# An antibody Fv against a phage protein: side chains at the interface

The target is a phage protein from Pseudomonadota, possibly a single domain of it. The site is largely helical and mixes charged side chains with aromatic and aliphatic ones.

Target sequence: MNKKPPKSYMSEEEREKLRARGISQNNIYVFESRAADKANDDKTSWEWLAMAELPAPALLGLKKRCGAQFIRDMGFPTRRADAEYGQDWLDRDIIIASVPF

Starting Fv: VH: EVQLVQSGAEVKKPGASVKVSCKASGYDFLGFNIHWVRQAPGQGLEWIGYIIPNDGDTTYRRKFQGRVTMTADTSTSTVYMELSSLRSEDTAVYYCARGNPLFGKLDYWGQGTLVTVSS VL: DVQVTQSPSSLSASVGDRVTITCRSSQSTFDFFGDDALSWYLHKPGKAPQLLIYEASTRASGVPDRFSGSGSGTDFTLTISSLQPEDFATYYCQQDYNNIYTFGQGTKVEIK

The two are predicted to dock like this:
Amino acid sequence: MNKKPPKSYMSEEEREKLRARGISQNNIYVFESRAADKANDDKTSWEWLAMAELPAPALLGLKKRCGAQFIRDMGFPTRRADAEYGQDWLDRDIIIASVPF
Amino acid sequence: EVQLVQSGAEVKKPGASVKVSCKASGYDFLGFNIHWVRQAPGQGLEWIGYIIPNDGDTTYRRKFQGRVTMTADTSTSTVYMELSSLRSEDTAVYYCARGNPLFGKLDYWGQGTLVTVSS
Amino acid sequence: DVQVTQSPSSLSASVGDRVTITCRSSQSTFDFFGDDALSWYLHKPGKAPQLLIYEASTRASGVPDRFSGSGSGTDFTLTISSLQPEDFATYYCQQDYNNIYTFGQGTKVEIK
Repeated sequence: MNKKPPKSYMSEEEREKLRARGISQNNIYVFESRAADKANDDKTSWEWLAMAELPAPALLGLKKRCGAQFIRDMGFPTRRADAEYGQDWLDRDIIIASVPF
Repeated sequence: EVQLVQSGAEVKKPGASVKVSCKASGYDFLGFNIHWVRQAPGQGLEWIGYIIPNDGDTTYRRKFQGRVTMTADTSTSTVYMELSSLRSEDTAVYYCARGNPLFGKLDYWGQGTLVTVSS
Repeated sequence: DVQVTQSPSSLSASVGDRVTITCRSSQSTFDFFGDDALSWYLHKPGKAPQLLIYEASTRASGVPDRFSGSGSGTDFTLTISSLQPEDFATYYCQQDYNNIYTFGQGTKVEIK
């Protein structure tokens, strides 16, 4: 059975407005993560962020700041980073000119 | 309740080393970093570096490279900062702080540890 | 290296005054969410620093609404709308650029 979604700090109306503006489901997860952080709910914030299929450079930047094991433990989707950097990228030092943050 | 509790004050002679501990509680230790910041008498806050407790990776400000070592013990949720080859200008209050890597902020701080270096 | 400069270095003010402190960095930077990676702290002697503002304008949990932050890019401002006796302290801005944190030199706010 599907896992219970994290607690949402956004109303359904707020989510519907984002969808109507063409905002992707991945970006809605990022908005949910931000809302949970503003509510001082760190755990929920990370849980929402880990649902998003982040761009490869963003996930690489997160690895640099949080470590590879955190990426594995939270269950971040890795498909885009796997495609860009190879499936063993979490175990290697990837050197690029910059990451987005 | 997030808490960072540091070890007690130290008095050292020039050339010695000091190791300060920071025990974290009340949050998921692996989701955040631990930073070290010091304040010498009459000076502002000076960032030293941070450690990622999950895998032990560290980043240090250049001026401390080669003199500072940070380590983590995940079994006790404790981080250590060791500063070697102490000089009188290393006299300061040393703080650990929890870093939220998404925002680049230091949201919770330890109580501080006074390190005095005198001949 | 990023340079972060605060102005003024010190000021004297009375209870009830509006206080404005500026912070200028040599480089703009952004956090994971695309907002300015700029924070403000309050520090009193004998106490740990306290986070007041992050992302230039977001108040940290429990911070009174008399504290506000504004600005973007390289120029930022902390405003205390009505100074209280407990607000005399040294204030620091801090920027995260490529995982290197840089504090401004501090602004000491003294009660007249």

Every structure and binding outcome here comes from computation, not experiment. Numbering runs sequentially along each chain. Binder residues are marked heavy or light, and unmarked residues belong to the target. Each mutant is compared with the parent sequence, meaning the best design up to that point.

## Heavy CDR-H1 and CDR-H2

Heavy N33S shortens a CDR-H1 asparagine that hydrogen-bonds to the backbone of the target's Arg65. For this mutant, predicted binding is steady, and the parent sequence stands. The serine makes no lasting contact with the target, which suggests that the original bond contributes little.

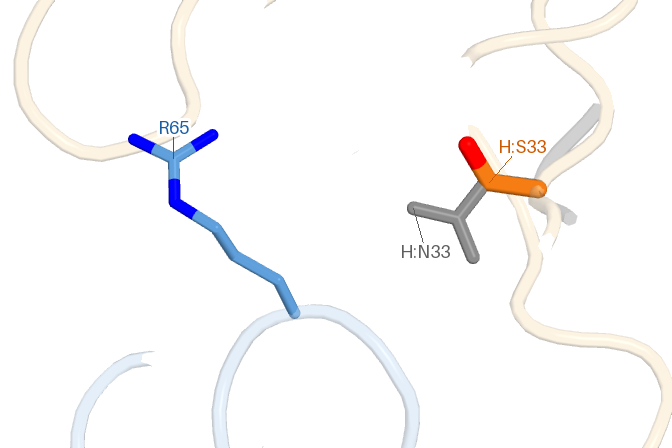
Heavy N33S is shown beside Arg65, with the old side chain in gray, the new one in orange and the target in blue. These views use one predicted model apiece and draw its polar contacts as dashes; only those that persist from model to model count as bonds in the text.

Heavy L30S replaces a CDR-H1 leucine that only grazes Phe70. With this mutation, modelled binding improves, and it enters the parent sequence. The serine rests against Phe70, and heavy Asp55 now meets Gly67, while heavy Asn54 leaves Gln69. A smaller side chain may let both loops settle more closely against the target.

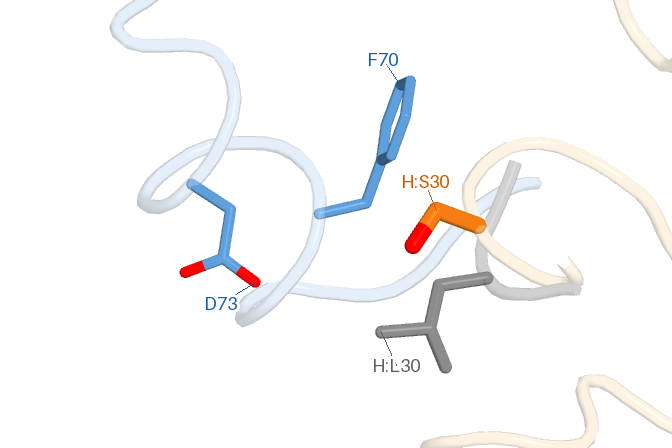
Heavy L30S is shown with target Phe70 and Asp73.

Heavy F32H changes a CDR-H1 ring that lies against Asp42 and Trp46. Introducing histidine keeps the predicted affinity about level, so phenylalanine stays. The smaller ring touches Asp42 but no longer Trp46. Its polarity may suit the nearby carboxylate well enough to offset that loss.

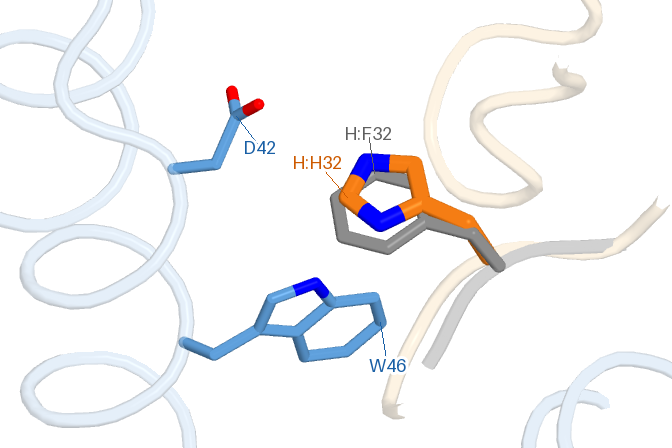
Heavy F32H is shown with target Asp42 and Trp46.

Heavy Y50W enlarges a CDR-H2 aromatic that makes only glancing contact with Lys64. For this mutant, computed binding is higher, and the tryptophan is carried forward. It lies against Arg65, although heavy Asn33 loses its bond to that residue's backbone. The broad indole probably offers the arginine a surface that tyrosine does not.

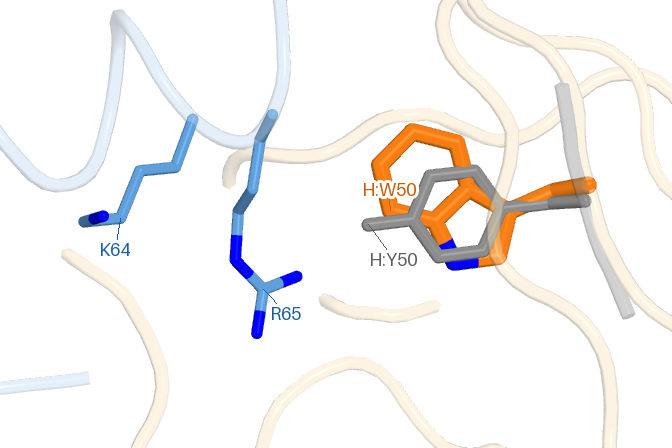
Heavy Y50W is shown with target Lys64 and Arg65.

Heavy S30L restores leucine in place of the serine resting on Phe70, now with heavy Trp50 present. With this reversal, predicted binding weakens, and serine is retained. Leucine again hardly reaches Phe70, and heavy Asp55 loses both its contact with Gly67 and a hydrogen bond to the Ala68 backbone. The heavy Asn33 bond returns without making up the difference. Both directions of the swap suggest that bulk here hinders the seating of neighboring CDR-H2.

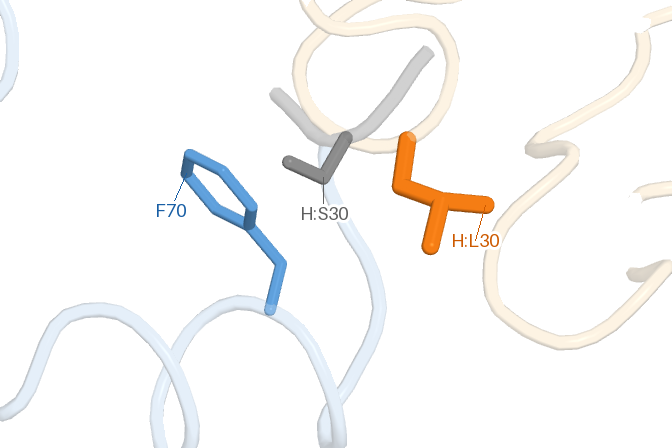
Heavy S30L is shown with target Phe70.

## The loops around Trp46 and Arg65, and the edge at Asn40

Heavy P101L replaces a CDR-H3 proline that nestles against Trp46, Arg65 and Cys66 and hydrogen-bonds to Arg65 through its backbone. Introducing leucine sharply lowers the predicted affinity, and proline stays. Leucine keeps the backbone bond and still touches Trp46 and Cys66, but stops packing against Arg65. Further away, heavy Ser30 leaves Phe70, heavy Phe32 leaves Trp46 and heavy Asp55 leaves Gly67. Such scattered losses suggest that a larger residue without proline's rigid ring displaces the adjacent loops.

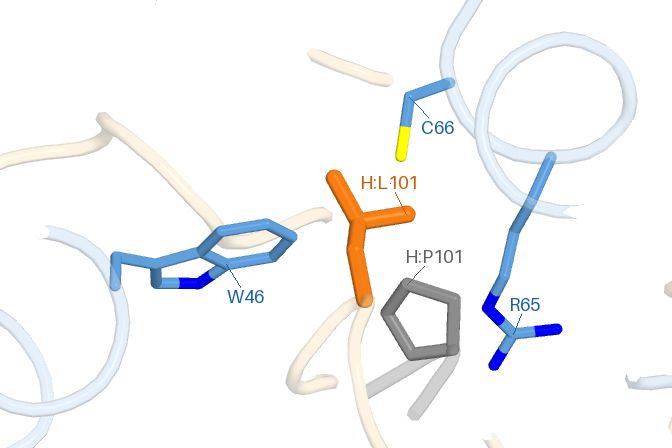
Heavy P101L is shown with target Trp46, Arg65 and Cys66.

Heavy Y108L removes a tyrosine at the end of CDR-H3 that hydrogen-bonds to Asn40. For this mutant, modelled binding is about the same, and the parent sequence is unchanged. Leucine finds no stable partner. Heavy Phe32 loses Trp46 and light Asn99 stops leaning on Arg65, while hydrogen bonds appear between the heavy Gly31 backbone and Trp46 and between heavy Asn33 and the Arg65 backbone. These shifts may cancel, or the Asn40 bond may simply be worth little.

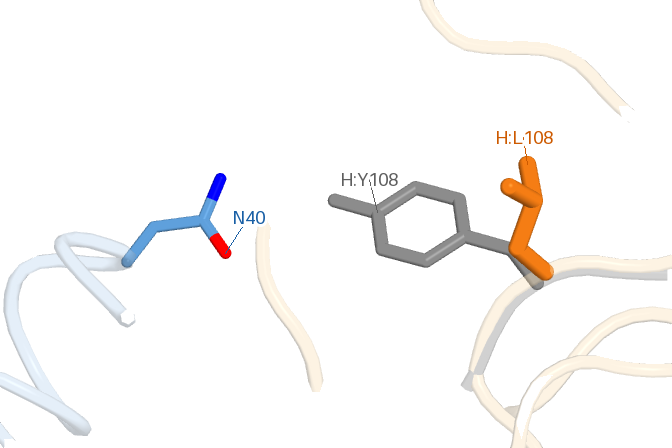
Heavy Y108L is shown with target Asn40.

Heavy I52N puts an amide in place of the CDR-H2 isoleucine that covers Arg65 and Cys66. With this mutation, computed binding weakens, so isoleucine remains. Asparagine touches Cys66 and bonds to its backbone, and the heavy Asn33 bond reappears. However, this position no longer contacts Arg65, heavy Asp55 releases Gly67 and Ala68, and heavy Phe32 parts from Trp46. Nonpolar fit seems to matter more here than added hydrogen bonds, which must repay the cost of shedding water.

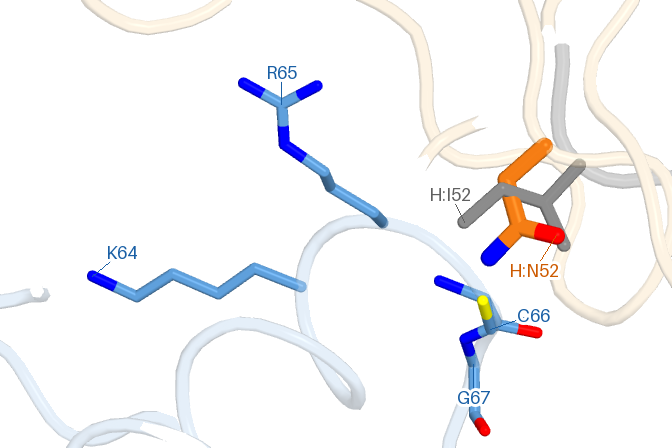
Heavy I52N is shown with target Lys64, Arg65, Cys66 and Gly67.

Light D96E lengthens the CDR-L3 acid that forms a salt bridge with Arg65. Introducing glutamate maintains the expected affinity, and the parent sequence keeps aspartate. The salt bridge survives, though the backbone bond from heavy Pro101 to Arg65 does not. Either acid appears able to present its charge to the arginine.

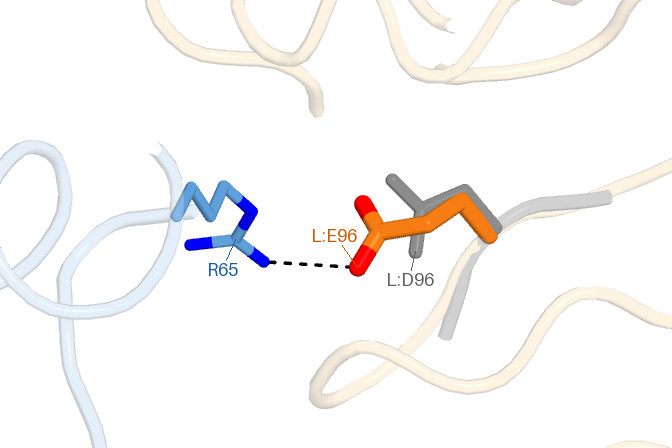
Light D96E is shown with target Arg65.

Heavy L102I moves the branch point of a CDR-H3 side chain that sits against Trp46 and Leu49. For this mutant, predicted binding is steady, and leucine is kept. Isoleucine reaches Trp46 but not Leu49, and heavy Pro101 slips off Trp46. A hydrophobic residue of the same size apparently covers enough of this patch.

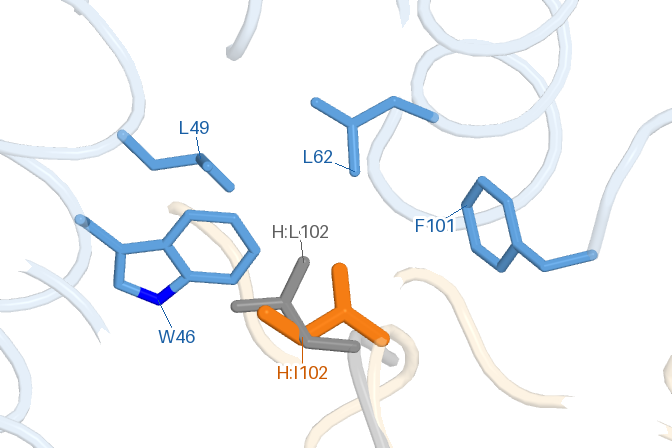
Heavy L102I is shown with target Trp46, Leu49, Leu62 and Phe101.

Heavy P101V returns to the proline that contacts Trp46, Arg65 and Cys66. With valine, modelled binding weakens, and proline again stays. Valine touches the same residues but lacks the backbone bond to Arg65, while heavy Phe32 loses Trp46 and light Ser61 loses Asn40. Both replacements point to a role for proline in shaping the loop. Valine may cost less than leucine because it is closer to proline in size.

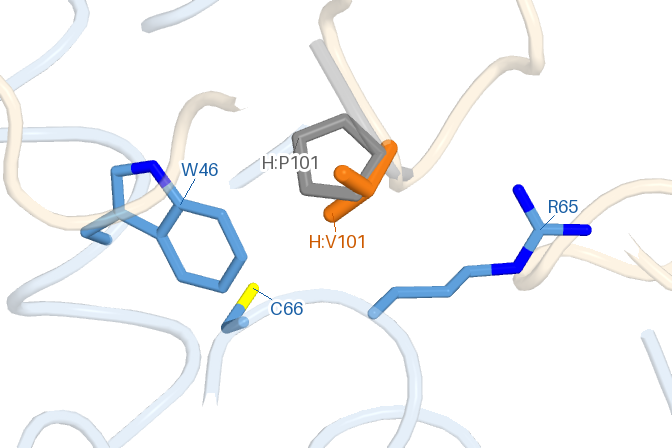
Heavy P101V is shown with target Trp46, Arg65 and Cys66.

## The base of CDR-H3 and Asp42

Heavy R98N swaps the arginine that forms a salt bridge with Asp42 for a short, neutral residue. Introducing it lowers the computed affinity, and the mutant is set aside. Asparagine has no steady hold on the target, and contacts disappear between heavy Ser30 and Phe70, heavy Pro101 and Cys66, and light Phe32 and Leu62. New ones, including heavy Asn100 with Asp37 and heavy Leu102 with Phe101, do not compensate. The missing positive charge beside Asp42 is a likely cause.

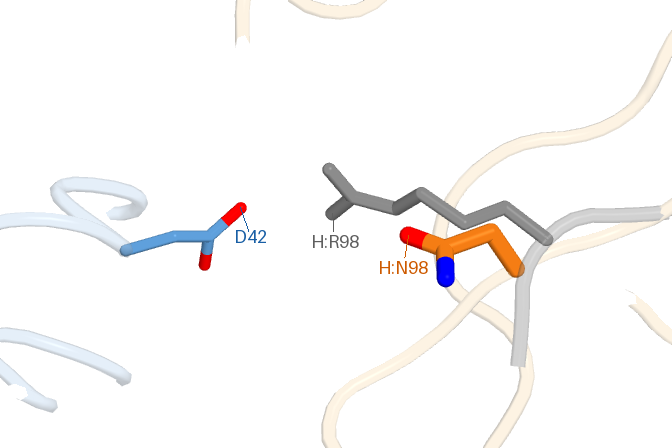
Heavy R98N is shown with target Asp42.

Heavy R98K exchanges the same partner of Asp42 for another basic residue. For this mutant, predicted binding is essentially level, and arginine remains. Lysine only brushes Asp42, heavy Phe32 moves off that aspartate, and heavy Ser30 loses Phe70. Set beside the asparagine result, this suggests that a long, positive side chain is sufficient even without a close salt bridge.

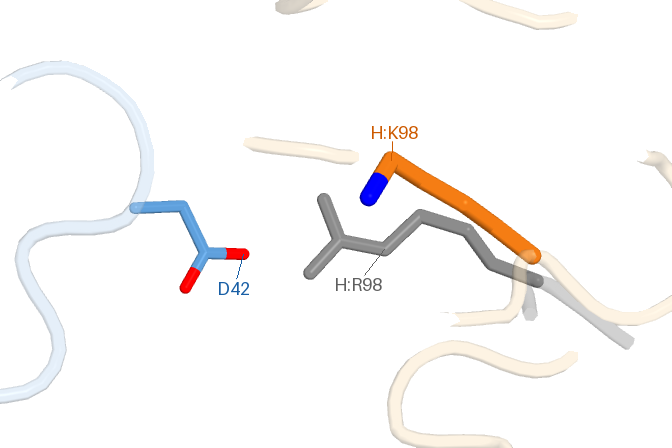
Heavy R98K is shown with target Asp42.

## CDR-L3 and the tip of CDR-H3

Light N99G removes a CDR-L3 side chain that both leans on Arg65 and hydrogen-bonds to it. With glycine, predicted binding improves, and this mutant becomes the parent sequence. Glycine scarcely contacts Arg65, and heavy Pro101 loses its Trp46 contact and its backbone bond to Arg65, while light Phe32 gains Ala58. The contacts alone do not explain the improvement. Glycine may relieve crowding or backbone strain in the loop.

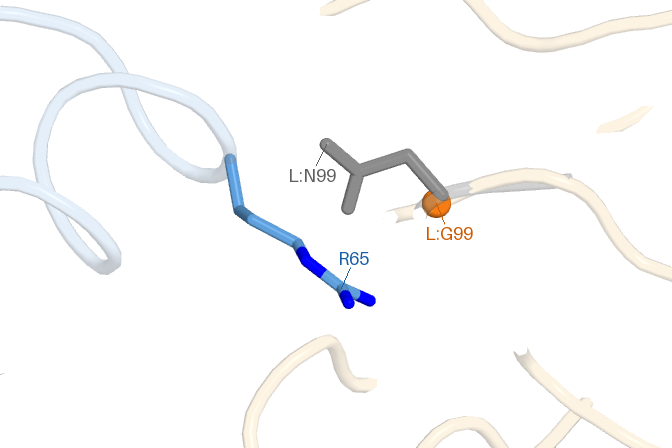
Light N99G is shown with target Arg65.

Heavy F103Y adds a hydroxyl to the CDR-H3 ring that lies against Asp37. Introducing tyrosine raises the modelled affinity, and it is carried forward. The ring still rests on Asp37, no new hydrogen bond appears, and heavy Pro101 loses Cys66, so the contacts give no clear reason. A more polar ring may simply suit this charged surface.

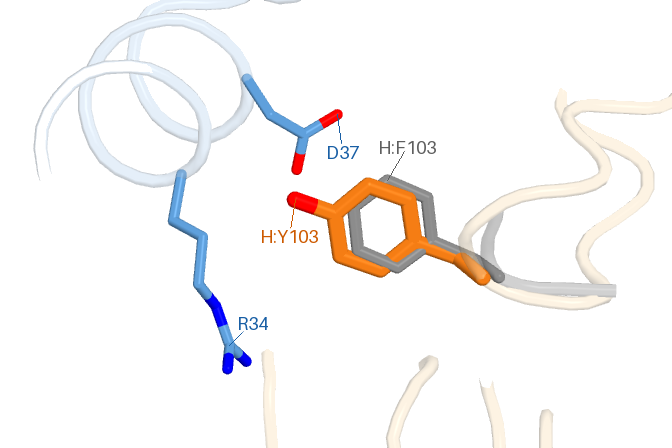
Heavy F103Y is shown with target Arg34 and Asp37.

## The interface as a whole

The best design in the series combines heavy L30S, Y50W and F103Y with light N99G. Its predicted binding is far better than that of the starting Fv, and its interface is modelled with confidence.

Final Fv: VH: EVQLVQSGAEVKKPGASVKVSCKASGYDFSGFNIHWVRQAPGQGLEWIGWIIPNDGDTTYRRKFQGRVTMTADTSTSTVYMELSSLRSEDTAVYYCARGNPLYGKLDYWGQGTLVTVSS VL: DVQVTQSPSSLSASVGDRVTITCRSSQSTFDFFGDDALSWYLHKPGKAPQLLIYEASTRASGVPDRFSGSGSGTDFTLTISSLQPEDFATYYCQQDYNGIYTFGQGTKVEIK

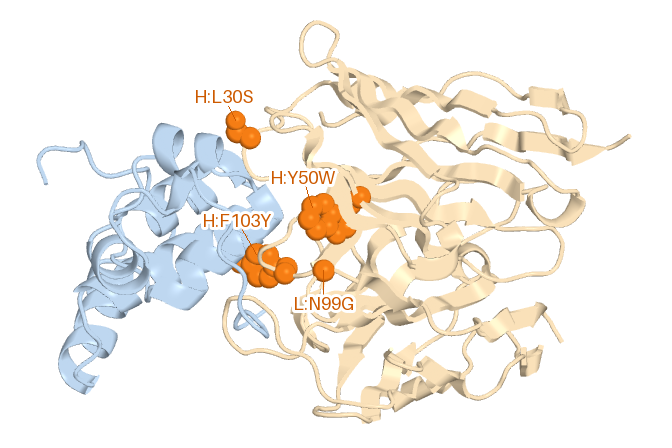
The final complex is shown with the target in pale blue, the binder in pale orange and the side chains that differ from the start as orange spheres.

The predictions favor a binder that answers the target's charges. Arg65 pairs with light Asp96, where glutamate also serves, and Asp42 calls for a long basic residue at heavy position 98. Asp37 meets heavy Lys105 and light Tyr54, while Arg34 pairs with light Asp35 and light Glu55, although no mutant tests these pairings. Heavy Asp107 sits near the like charge of Asp42, a possible liability that is also untested.

Among those charges, the models favor close nonpolar contact: heavy Ile52 against Arg65 and Cys66, heavy Pro101 against Arg65, and leucine or isoleucine at heavy position 102 against Trp46. Heavy position 32 accepts phenylalanine or histidine beside Asp42. Light Phe32 covers Leu49, Leu54, Ala58, Leu62 and Phe101, and light Phe33 lies on Val30 and Arg34, though neither is varied here. Tryptophan is preferred to tyrosine at heavy position 50, and tyrosine to phenylalanine at heavy position 103. Small residues do better at heavy position 30 (serine) and light position 99 (glycine).

The predictions argue against leucine at heavy position 30, a polar amide at heavy position 52, a short neutral residue at heavy position 98 and, above all, a bulky replacement for heavy Pro101. An added hydrogen bond is a poor guide on this surface, where the favored designs appear to depend more on loop shape, nonpolar fit and complementary charge.